# A nanobody against an Immunity protein 63 domain

The surface this nanobody covers consists of one face of a helix, a neighboring strand and the loop between them. It belongs to an Immunity protein 63 domain-containing protein from Fusobacteriia. All structures and outcomes here are computed, and none has been checked by experiment.

Target sequence: MYDLQECVEKLNDYLEGLLPGIDGEIDIDMSEEKDNYYWNFDYDKRSYMLTCSKETGIILGESWREGTKAQYKRH

Starting nanobody: QVQLQESGGGLVQAGGSLRLSCAASGSILLHFQVGWYRQAPGKQREFVAISHHLVKLYAGSVKGRFTISRDNAKNTVYLQMNSLEPEDTAVYYCNVSPGGRDYWGQGTQVTVSA

The predicted pose of the binder on its target:
Amino acid sequence: MYDLQECVEKLNDYLEGLLPGIDGEIDIDMSEEKDNYYWNFDYDKRSYMLTCSKETGIILGESWREGTKAQYKRH
Amino acid sequence: QVQLQESGGGLVQAGGSLRLSCAASGSILLHFQVGWYRQAPGKQREFVAISHHLVKLYAGSVKGRFTISRDNAKNTVYLQMNSLEPEDTAVYYCNVSPGGRDYWGQGTQVTVSA
Repeated sequence: MYDLQECVEKLNDYLEGLLPGIDGEIDIDMSEEKDNYYWNFDYDKRSYMLTCSKETGIILGESWREGTKAQYKRH
Repeated sequence: QVQLQESGGGLVQAGGSLRLSCAASGSILLHFQVGWYRQAPGKQREFVAISHHLVKLYAGSVKGRFTISRDNAKNTVYLQMNSLEPEDTAVYYCNVSPGGRDYWGQGTQVTVSA
């Protein structure tokens, strides 16, 4: 089990790999369910949704062109 | 060892704004997670915002209304709260988490009247 602070450390590492040219900070919306954190943000004309498992700390991501709606209706 | 002191709480009408401050003893290192949490009567403490390295995380209920920031020169963390609603009424706590150990302030009361 991973707490929020541990998942935030993993999120930063994940973003450094995913978006290596980042200059500055990203504002990210978080929602929390029983088993996962969900993180939504826009960057460089793309929208992202990341899911972090509280059990494993594994982050999985999807992205799409900014302005197209995500198909994840529960978030 | 870190000691935290929140300030800036008070009574405000719905639609109003407040800025909370959290002064820390010693240096807040740039890589420390700093955050704001809140607790309403009869509820568990809930996440509001975290700032750490590349990210500023916000709870969905405060999206677009609250902004976390820090001023390293003043060793202070801020929460700018705009468009306040009665549901934002709570005691707000500052948090710093160096090395997996949590430090908490004593809290500042925010009360939003209709």

Residues are numbered sequentially along each chain, not by an antibody scheme, and belong to the nanobody unless marked as the target's. At the start, CDR2 pairs its backbone with the target's strand and reaches across to the helix, which CDR1 also touches. Each candidate is made from, and compared with, the best design so far, called the parent sequence.

1. What follows from Ser51 to Gln and Tyr58 to Trp, both in CDR2? Result: The candidate ranks far lower. Gln51 gains a hydrogen bond to target Glu25. Trp58 keeps the backbone pairing but loses tyrosine's packing on target Asp27, and framework Gly60 loses its backbone bond to target Met30. The larger ring may unsettle this end of the pairing.

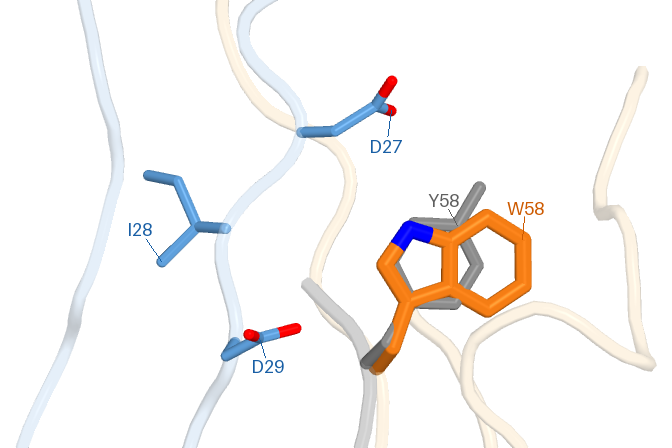
Tyr58 to Trp beside target Asp27, Ile28 and Asp29, with the old side chain gray, the new one orange and target residues blue. Here and below, any dashes link polar atoms that lie close in one sampled model; the discussion ignores those that don't recur across predictions.

2. How does the design fare with Gln33 to Arg in CDR1 and Asp102 to Tyr in CDR3? Result: The calculation disfavors it. Arg33 forms a salt bridge with target Glu9, and Tyr102 rests on target Gln5. However, glutamine's contacts with the target's Val8 and Gln5 backbone disappear, so its close fit may matter more than a charge pair.

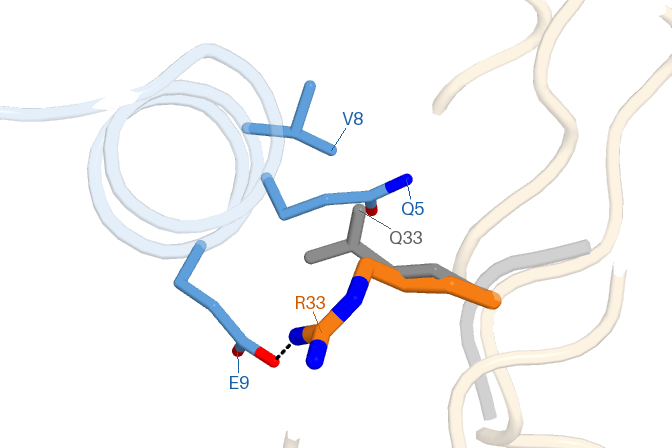
Gln33 to Arg near target Gln5, Val8 and Glu9.

3. What about Leu54 to Met and Tyr58 to Asp in CDR2? Result: The pair is predicted to weaken binding greatly. Met54 keeps leucine's contacts and adds target Leu15. Asp58, though, loses the backbone bonds to target Ile28 and Met30 and puts a negative charge beside target Asp27. Repulsion from the acidic strand is the likelier cause.

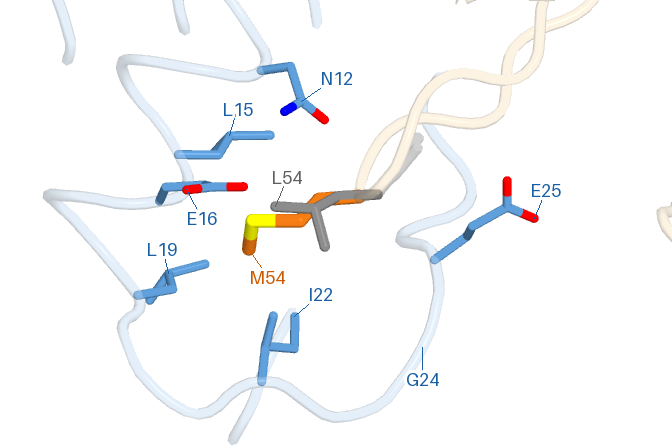
Leu54 to Met among target Asn12, Leu15, Glu16 and Ile22.

4. What happens with His52 to Ser and Tyr58 to Ser in CDR2? Result: This candidate ranks lower. Ser52 hydrogen-bonds to target Asn12 but gives up histidine's contacts with target Val8 and Glu9. Ser58 holds the backbone pairing without covering target Asp27. Both small side chains probably leave useful surface bare.

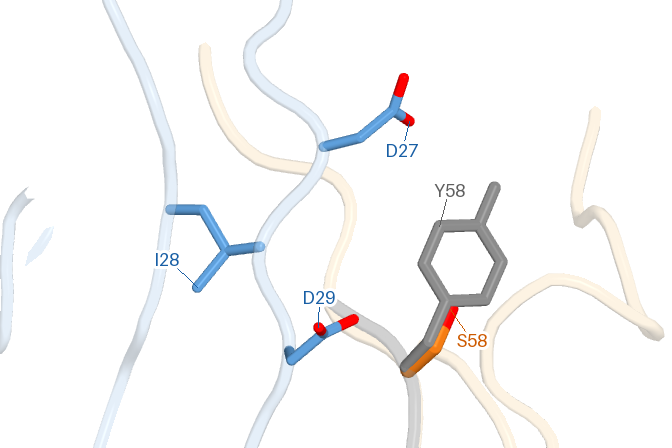
Tyr58 to Ser beside target Asp27, Ile28 and Asp29.

5. What is the effect of Leu54 to Ala and Asp102 to Ile? Result: The ranking barely moves, and the parent sequence stays. Ala54 loses contact with target Asn12, Glu16 and Ile22 but keeps its backbone bond to target Ile26. Ile102 settles against target Gln5, which may offset the loss.

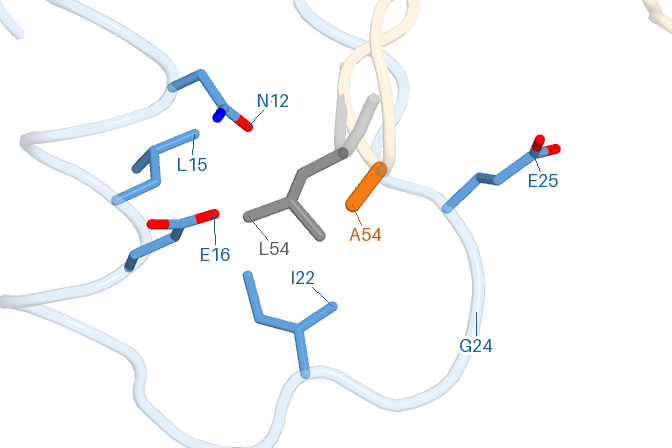
Leu54 to Ala near target Leu15, Glu16 and Ile22.

6. How do Ile50 to Thr and Tyr58 to Lys in CDR2 compare? Result: The calculation has no clear preference, so neither is kept. Lys58 preserves the backbone pairing and forms salt bridges with target Asp27 and Asp29. Thr50 only grazes target Val8, whereas isoleucine lies against both that residue and target Leu4. Better charge matching may balance poorer hydrophobic packing.

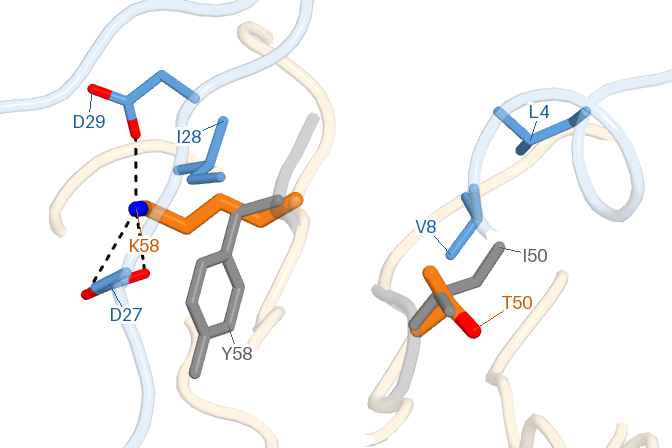
Tyr58 to Lys and Ile50 to Thr, with target Leu4, Val8, Asp27 and Asp29.

7. What comes of Lys56 to Leu in CDR2 and Ser97 to Phe in CDR3? Result: The calculation favors the pair, and this becomes the parent sequence. Leu56 gives up the salt bridge to target Glu25 but retains the backbone bonds to target Ile26 and Ile28. Phe97 lies across target Gln5 and Glu9, where serine hardly reaches the helix. Added coverage may help, though neither change is tested alone.

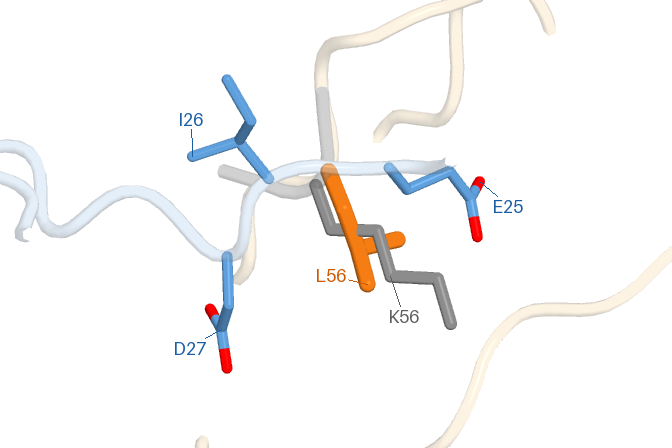
Lys56 to Leu beside target Glu25, Ile26 and Asp27.

8. Where do Ile50 to Val and Leu57 to Thr in CDR2 leave the design? Result: It ranks much lower. Val50 still touches target Val8 but no longer target Leu4. Thr57 trades leucine's packing on target Ile28 and Met30 for a hydrogen bond to the target's Ile28 backbone. A small polar group seems a poor match for this hydrophobic patch between helix and strand.

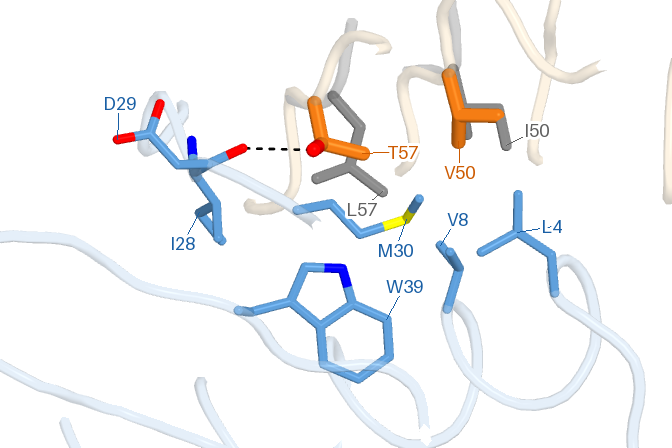
Leu57 to Thr and Ile50 to Val, with target Leu4, Val8, Ile28 and Met30.

9. What do Leu54 to Phe and Asp102 to Ser do? Result: They are predicted to strengthen binding, and both are carried forward. Phe54 contacts target Glu16 and Ile22 as leucine does, though not target Leu15. Ser102 keeps aspartate's hydrogen bond to target Gln5, and Leu56 now leans on target Glu25. The contacts explain little, but shedding a negative charge may suit this acidic target.

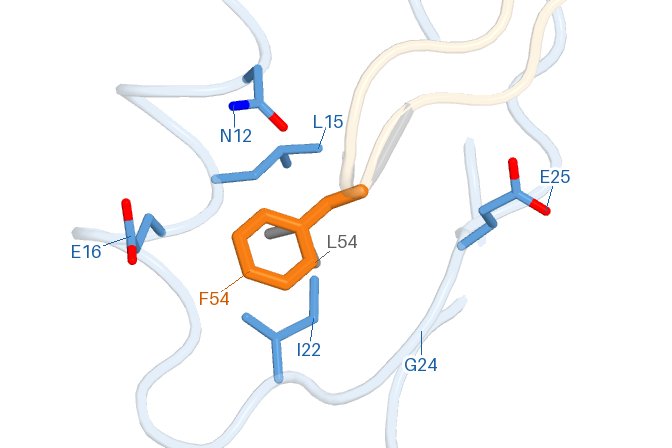
Leu54 to Phe among target Asn12, Leu15, Glu16 and Ile22.

10. How are Val55 to Met and Leu57 to Ile in CDR2 received? Result: The candidate ranks higher and becomes the parent sequence. Met55 keeps contact with target Leu11 and Asn12 and exchanges target Val8 for Ile28. Ile57 picks up target Val8, holds Ile28 and releases Met30. Phe54 also gains target Leu15 and Ile26. Together, the changes appear to fill the space between helix and strand better.

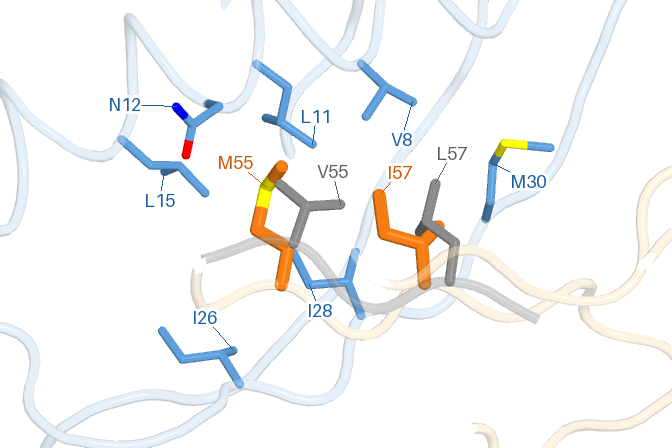
Val55 to Met and Leu57 to Ile against target Val8, Leu11, Asn12 and Ile28.

11. What follows from His53 to Gln and Phe54 to His in CDR2? Result: The ranking is about level, and the parent sequence stands. Gln53 rests on target Asn12 as histidine does. His54 loses packing on target Leu15, Glu16 and Ile26 but hydrogen-bonds to the target's loop backbone at Ile22 and Gly24, apparently an even trade.

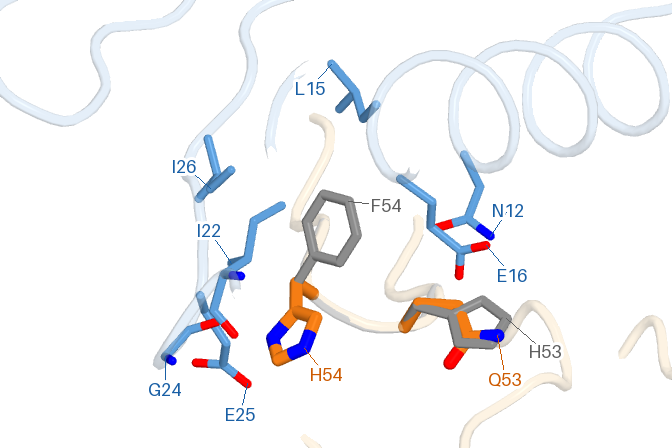
Phe54 to His and His53 to Gln, with target Asn12, Ile22 and Gly24.

12. What about Gln33 to Ser and Ile57 to Phe? Result: The calculation strongly disfavors them. Ser33 hydrogen-bonds to target Gln5 but loses target Val8 and Glu9. Phe57 adds contacts with target Leu11, Met30 and Trp39, yet Gly60 loses its backbone bond to target Met30, and His52 its hydrogen bond to target Glu9. The ring may be too bulky for the patch, although Ser33 could share the cost.

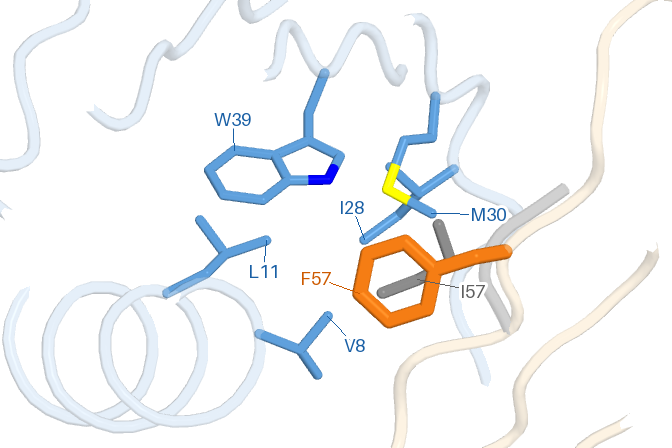
Ile57 to Phe among target Val8, Leu11, Ile28, Met30 and Trp39.

13. How does the design respond to Ile50 to His and Ile57 to Leu? Result: Binding is predicted to weaken. Leu57 keeps isoleucine's contacts and adds target Trp39. His50 merely brushes target Leu4 and Gln5, losing the packing on target Leu4 and Val8. That loss is a plausible cause, though the return to leucine may contribute.

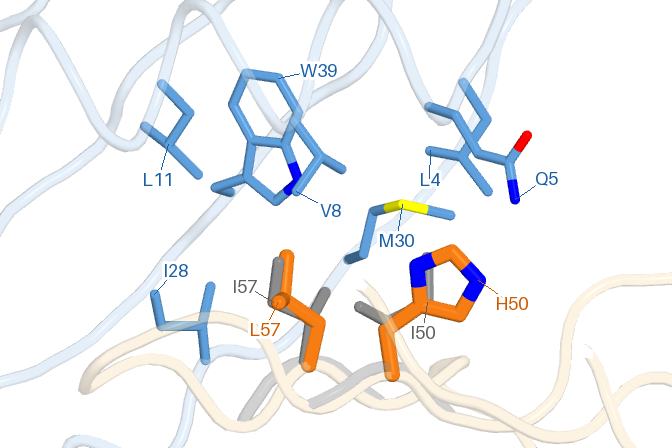
Ile57 to Leu and Ile50 to His, with target Leu4, Val8, Ile28 and Trp39.

14. What is the effect of Phe54 to Gln and Phe97 to Leu? Result: The candidate ranks alongside the parent sequence, which stays. Like histidine, Gln54 replaces some hydrophobic contact with hydrogen bonds to the target's backbone at Ile22 and Gly24. Leu97 takes over the contact with target Gln5, suggesting that a ring is unnecessary there.

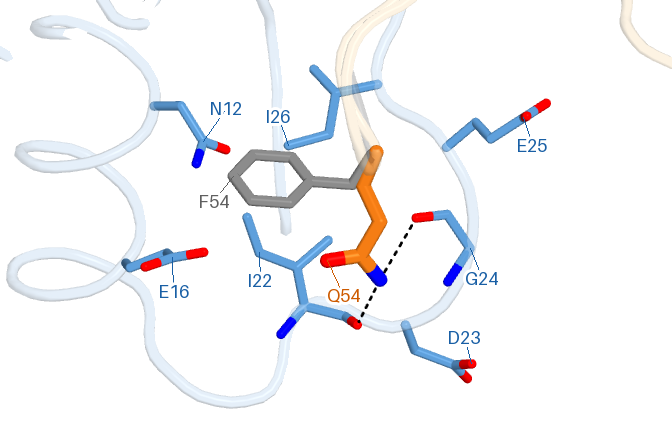
Phe54 to Gln beside target Ile22, Gly24 and Ile26.

15. What happens with Leu56 to Val and Phe97 to Asn? Result: Predicted binding is essentially unchanged, and neither is kept. Val56 preserves both the contact with target Glu25 and the backbone pairing. Asn97 still touches target Gln5 and adds a hydrogen bond to it. Both positions seem tolerant of smaller neutral side chains.

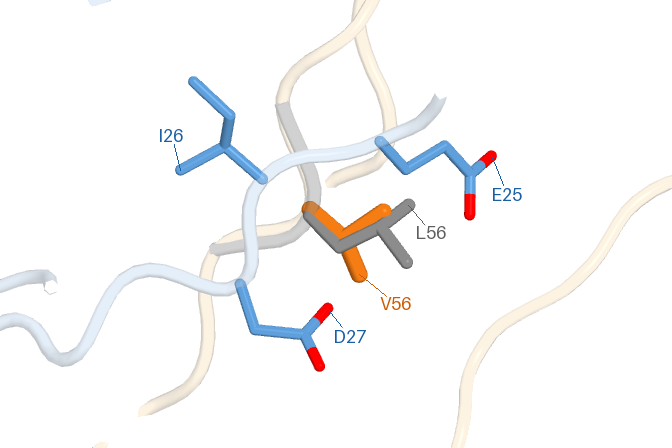
Leu56 to Val beside target Glu25, Ile26 and Asp27.

16. How do Ile57 to Ser and Tyr58 to Leu fare? Result: The ranking falls sharply. Ser57 gives up the packing on target Val8 and Ile28. Leu58 loses the backbone bonds to target Ile28 and Met30, and Gly60 also lets go of the latter. Emptying the hydrophobic patch while loosening the strand pairing probably accounts for the drop.

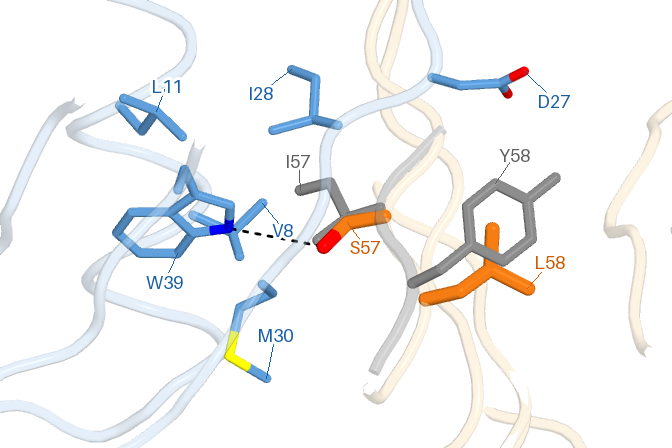
Ile57 to Ser and Tyr58 to Leu, with target Val8, Asp27, Ile28 and Met30.

17. What comes of Phe32 to Asp and Gln33 to Leu in CDR1? Result: The calculation rates the two designs about equally, so the parent sequence remains. Position 32 makes no lasting target contact either way. Leu33 loses glutamine's hydrogen bonds but still lies against target Gln5 and Val8, so that packing may be what matters most.

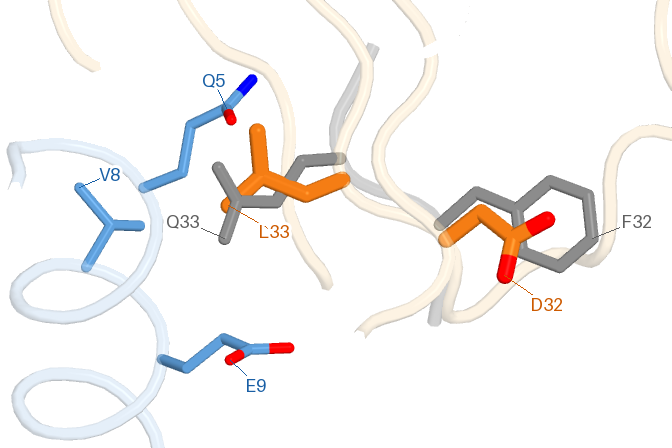
Gln33 to Leu and Phe32 to Asp, with target Gln5, Val8 and Glu9.

18. What do His52 to Tyr and His53 to Gly do? Result: The ranking holds roughly steady, and neither is carried forward. Tyr52 covers target Val8, Glu9 and Asn12, although both it and Gln33 now lack hydrogen bonds to target Glu9. Gly53 loses contact with target Asn12. The larger ring may compensate for these losses.

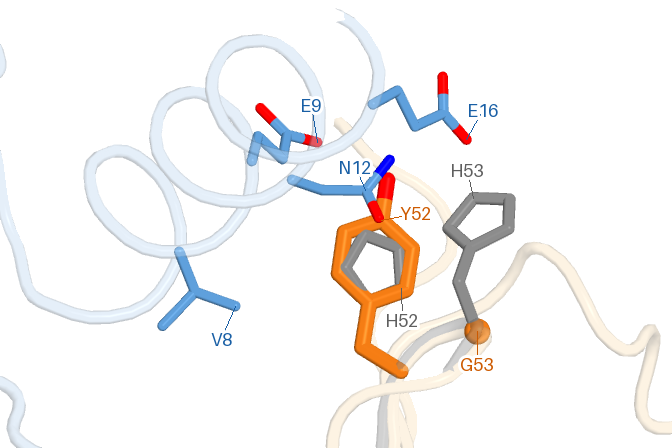
His52 to Tyr and His53 to Gly near target Val8, Glu9 and Asn12.

19. What about Phe54 to Tyr and Phe97 to Glu? Result: The calculation disfavors the pair. Tyr54 keeps most of phenylalanine's packing and hydrogen-bonds to the target's Glu16 backbone. Glu97 still touches target Gln5, but Asn95 and Ser102 lose their hydrogen bonds to it. A negative charge near the acidic helix may be responsible, though it is not tested alone.

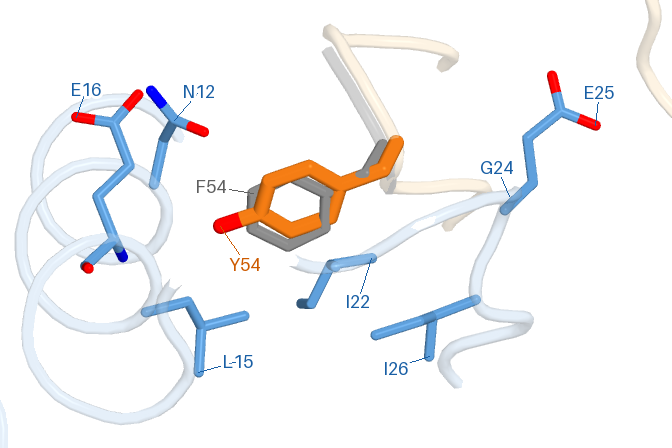
Phe54 to Tyr among target Leu15, Glu16, Ile22 and Ile26.

The best design overall is candidate 10, which ranks far higher than the start and has a confidently predicted interface. It carries Leu54 to Phe, Val55 to Met, Lys56 to Leu, Leu57 to Ile, Ser97 to Phe and Asp102 to Ser.

Final nanobody: QVQLQESGGGLVQAGGSLRLSCAASGSILLHFQVGWYRQAPGKQREFVAISHHFMLIYAGSVKGRFTISRDNAKNTVYLQMNSLEPEDTAVYYCNVFPGGRSYWGQGTQVTVSA

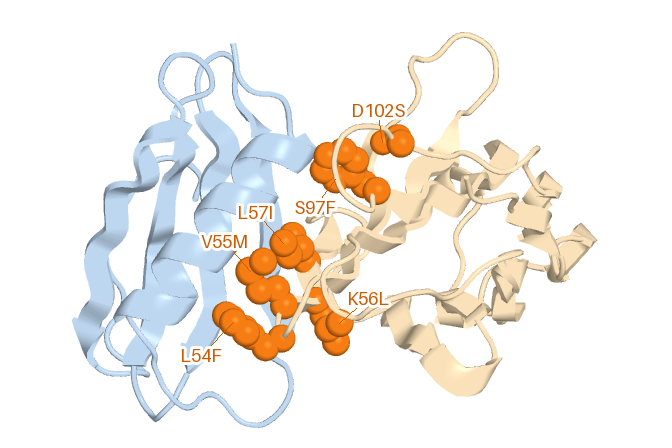
The whole final complex, with the target pale blue, the nanobody pale orange and the side chains that differ from the start as orange spheres.

Because every change comes paired with another, preferences at single positions are inferences. The predictions favor a binder whose positions 54, 56, 58 and 60 pair their backbone with the target's strand from Ile26 to Met30. Hydrophobic side chains fill the space between that strand and the helix, with Met55 and Ile57 against target Val8, Leu11 and Ile28, and Phe47 and Ile50 over target Leu4. Position 58 does best with tyrosine or possibly lysine, and Lys63 pairs with target Asp29.

Along the helix, the predictions favor glutamine or leucine at 33, a ring at 52 and neutral residues at 97 and 102. Position 54 accepts phenylalanine or a polar side chain that reaches the target's loop backbone, and 56 needs no charge. They argue against small polar or bulky aromatic residues at 57, acidic residues at 58 or 97, and changes that loosen the strand pairing.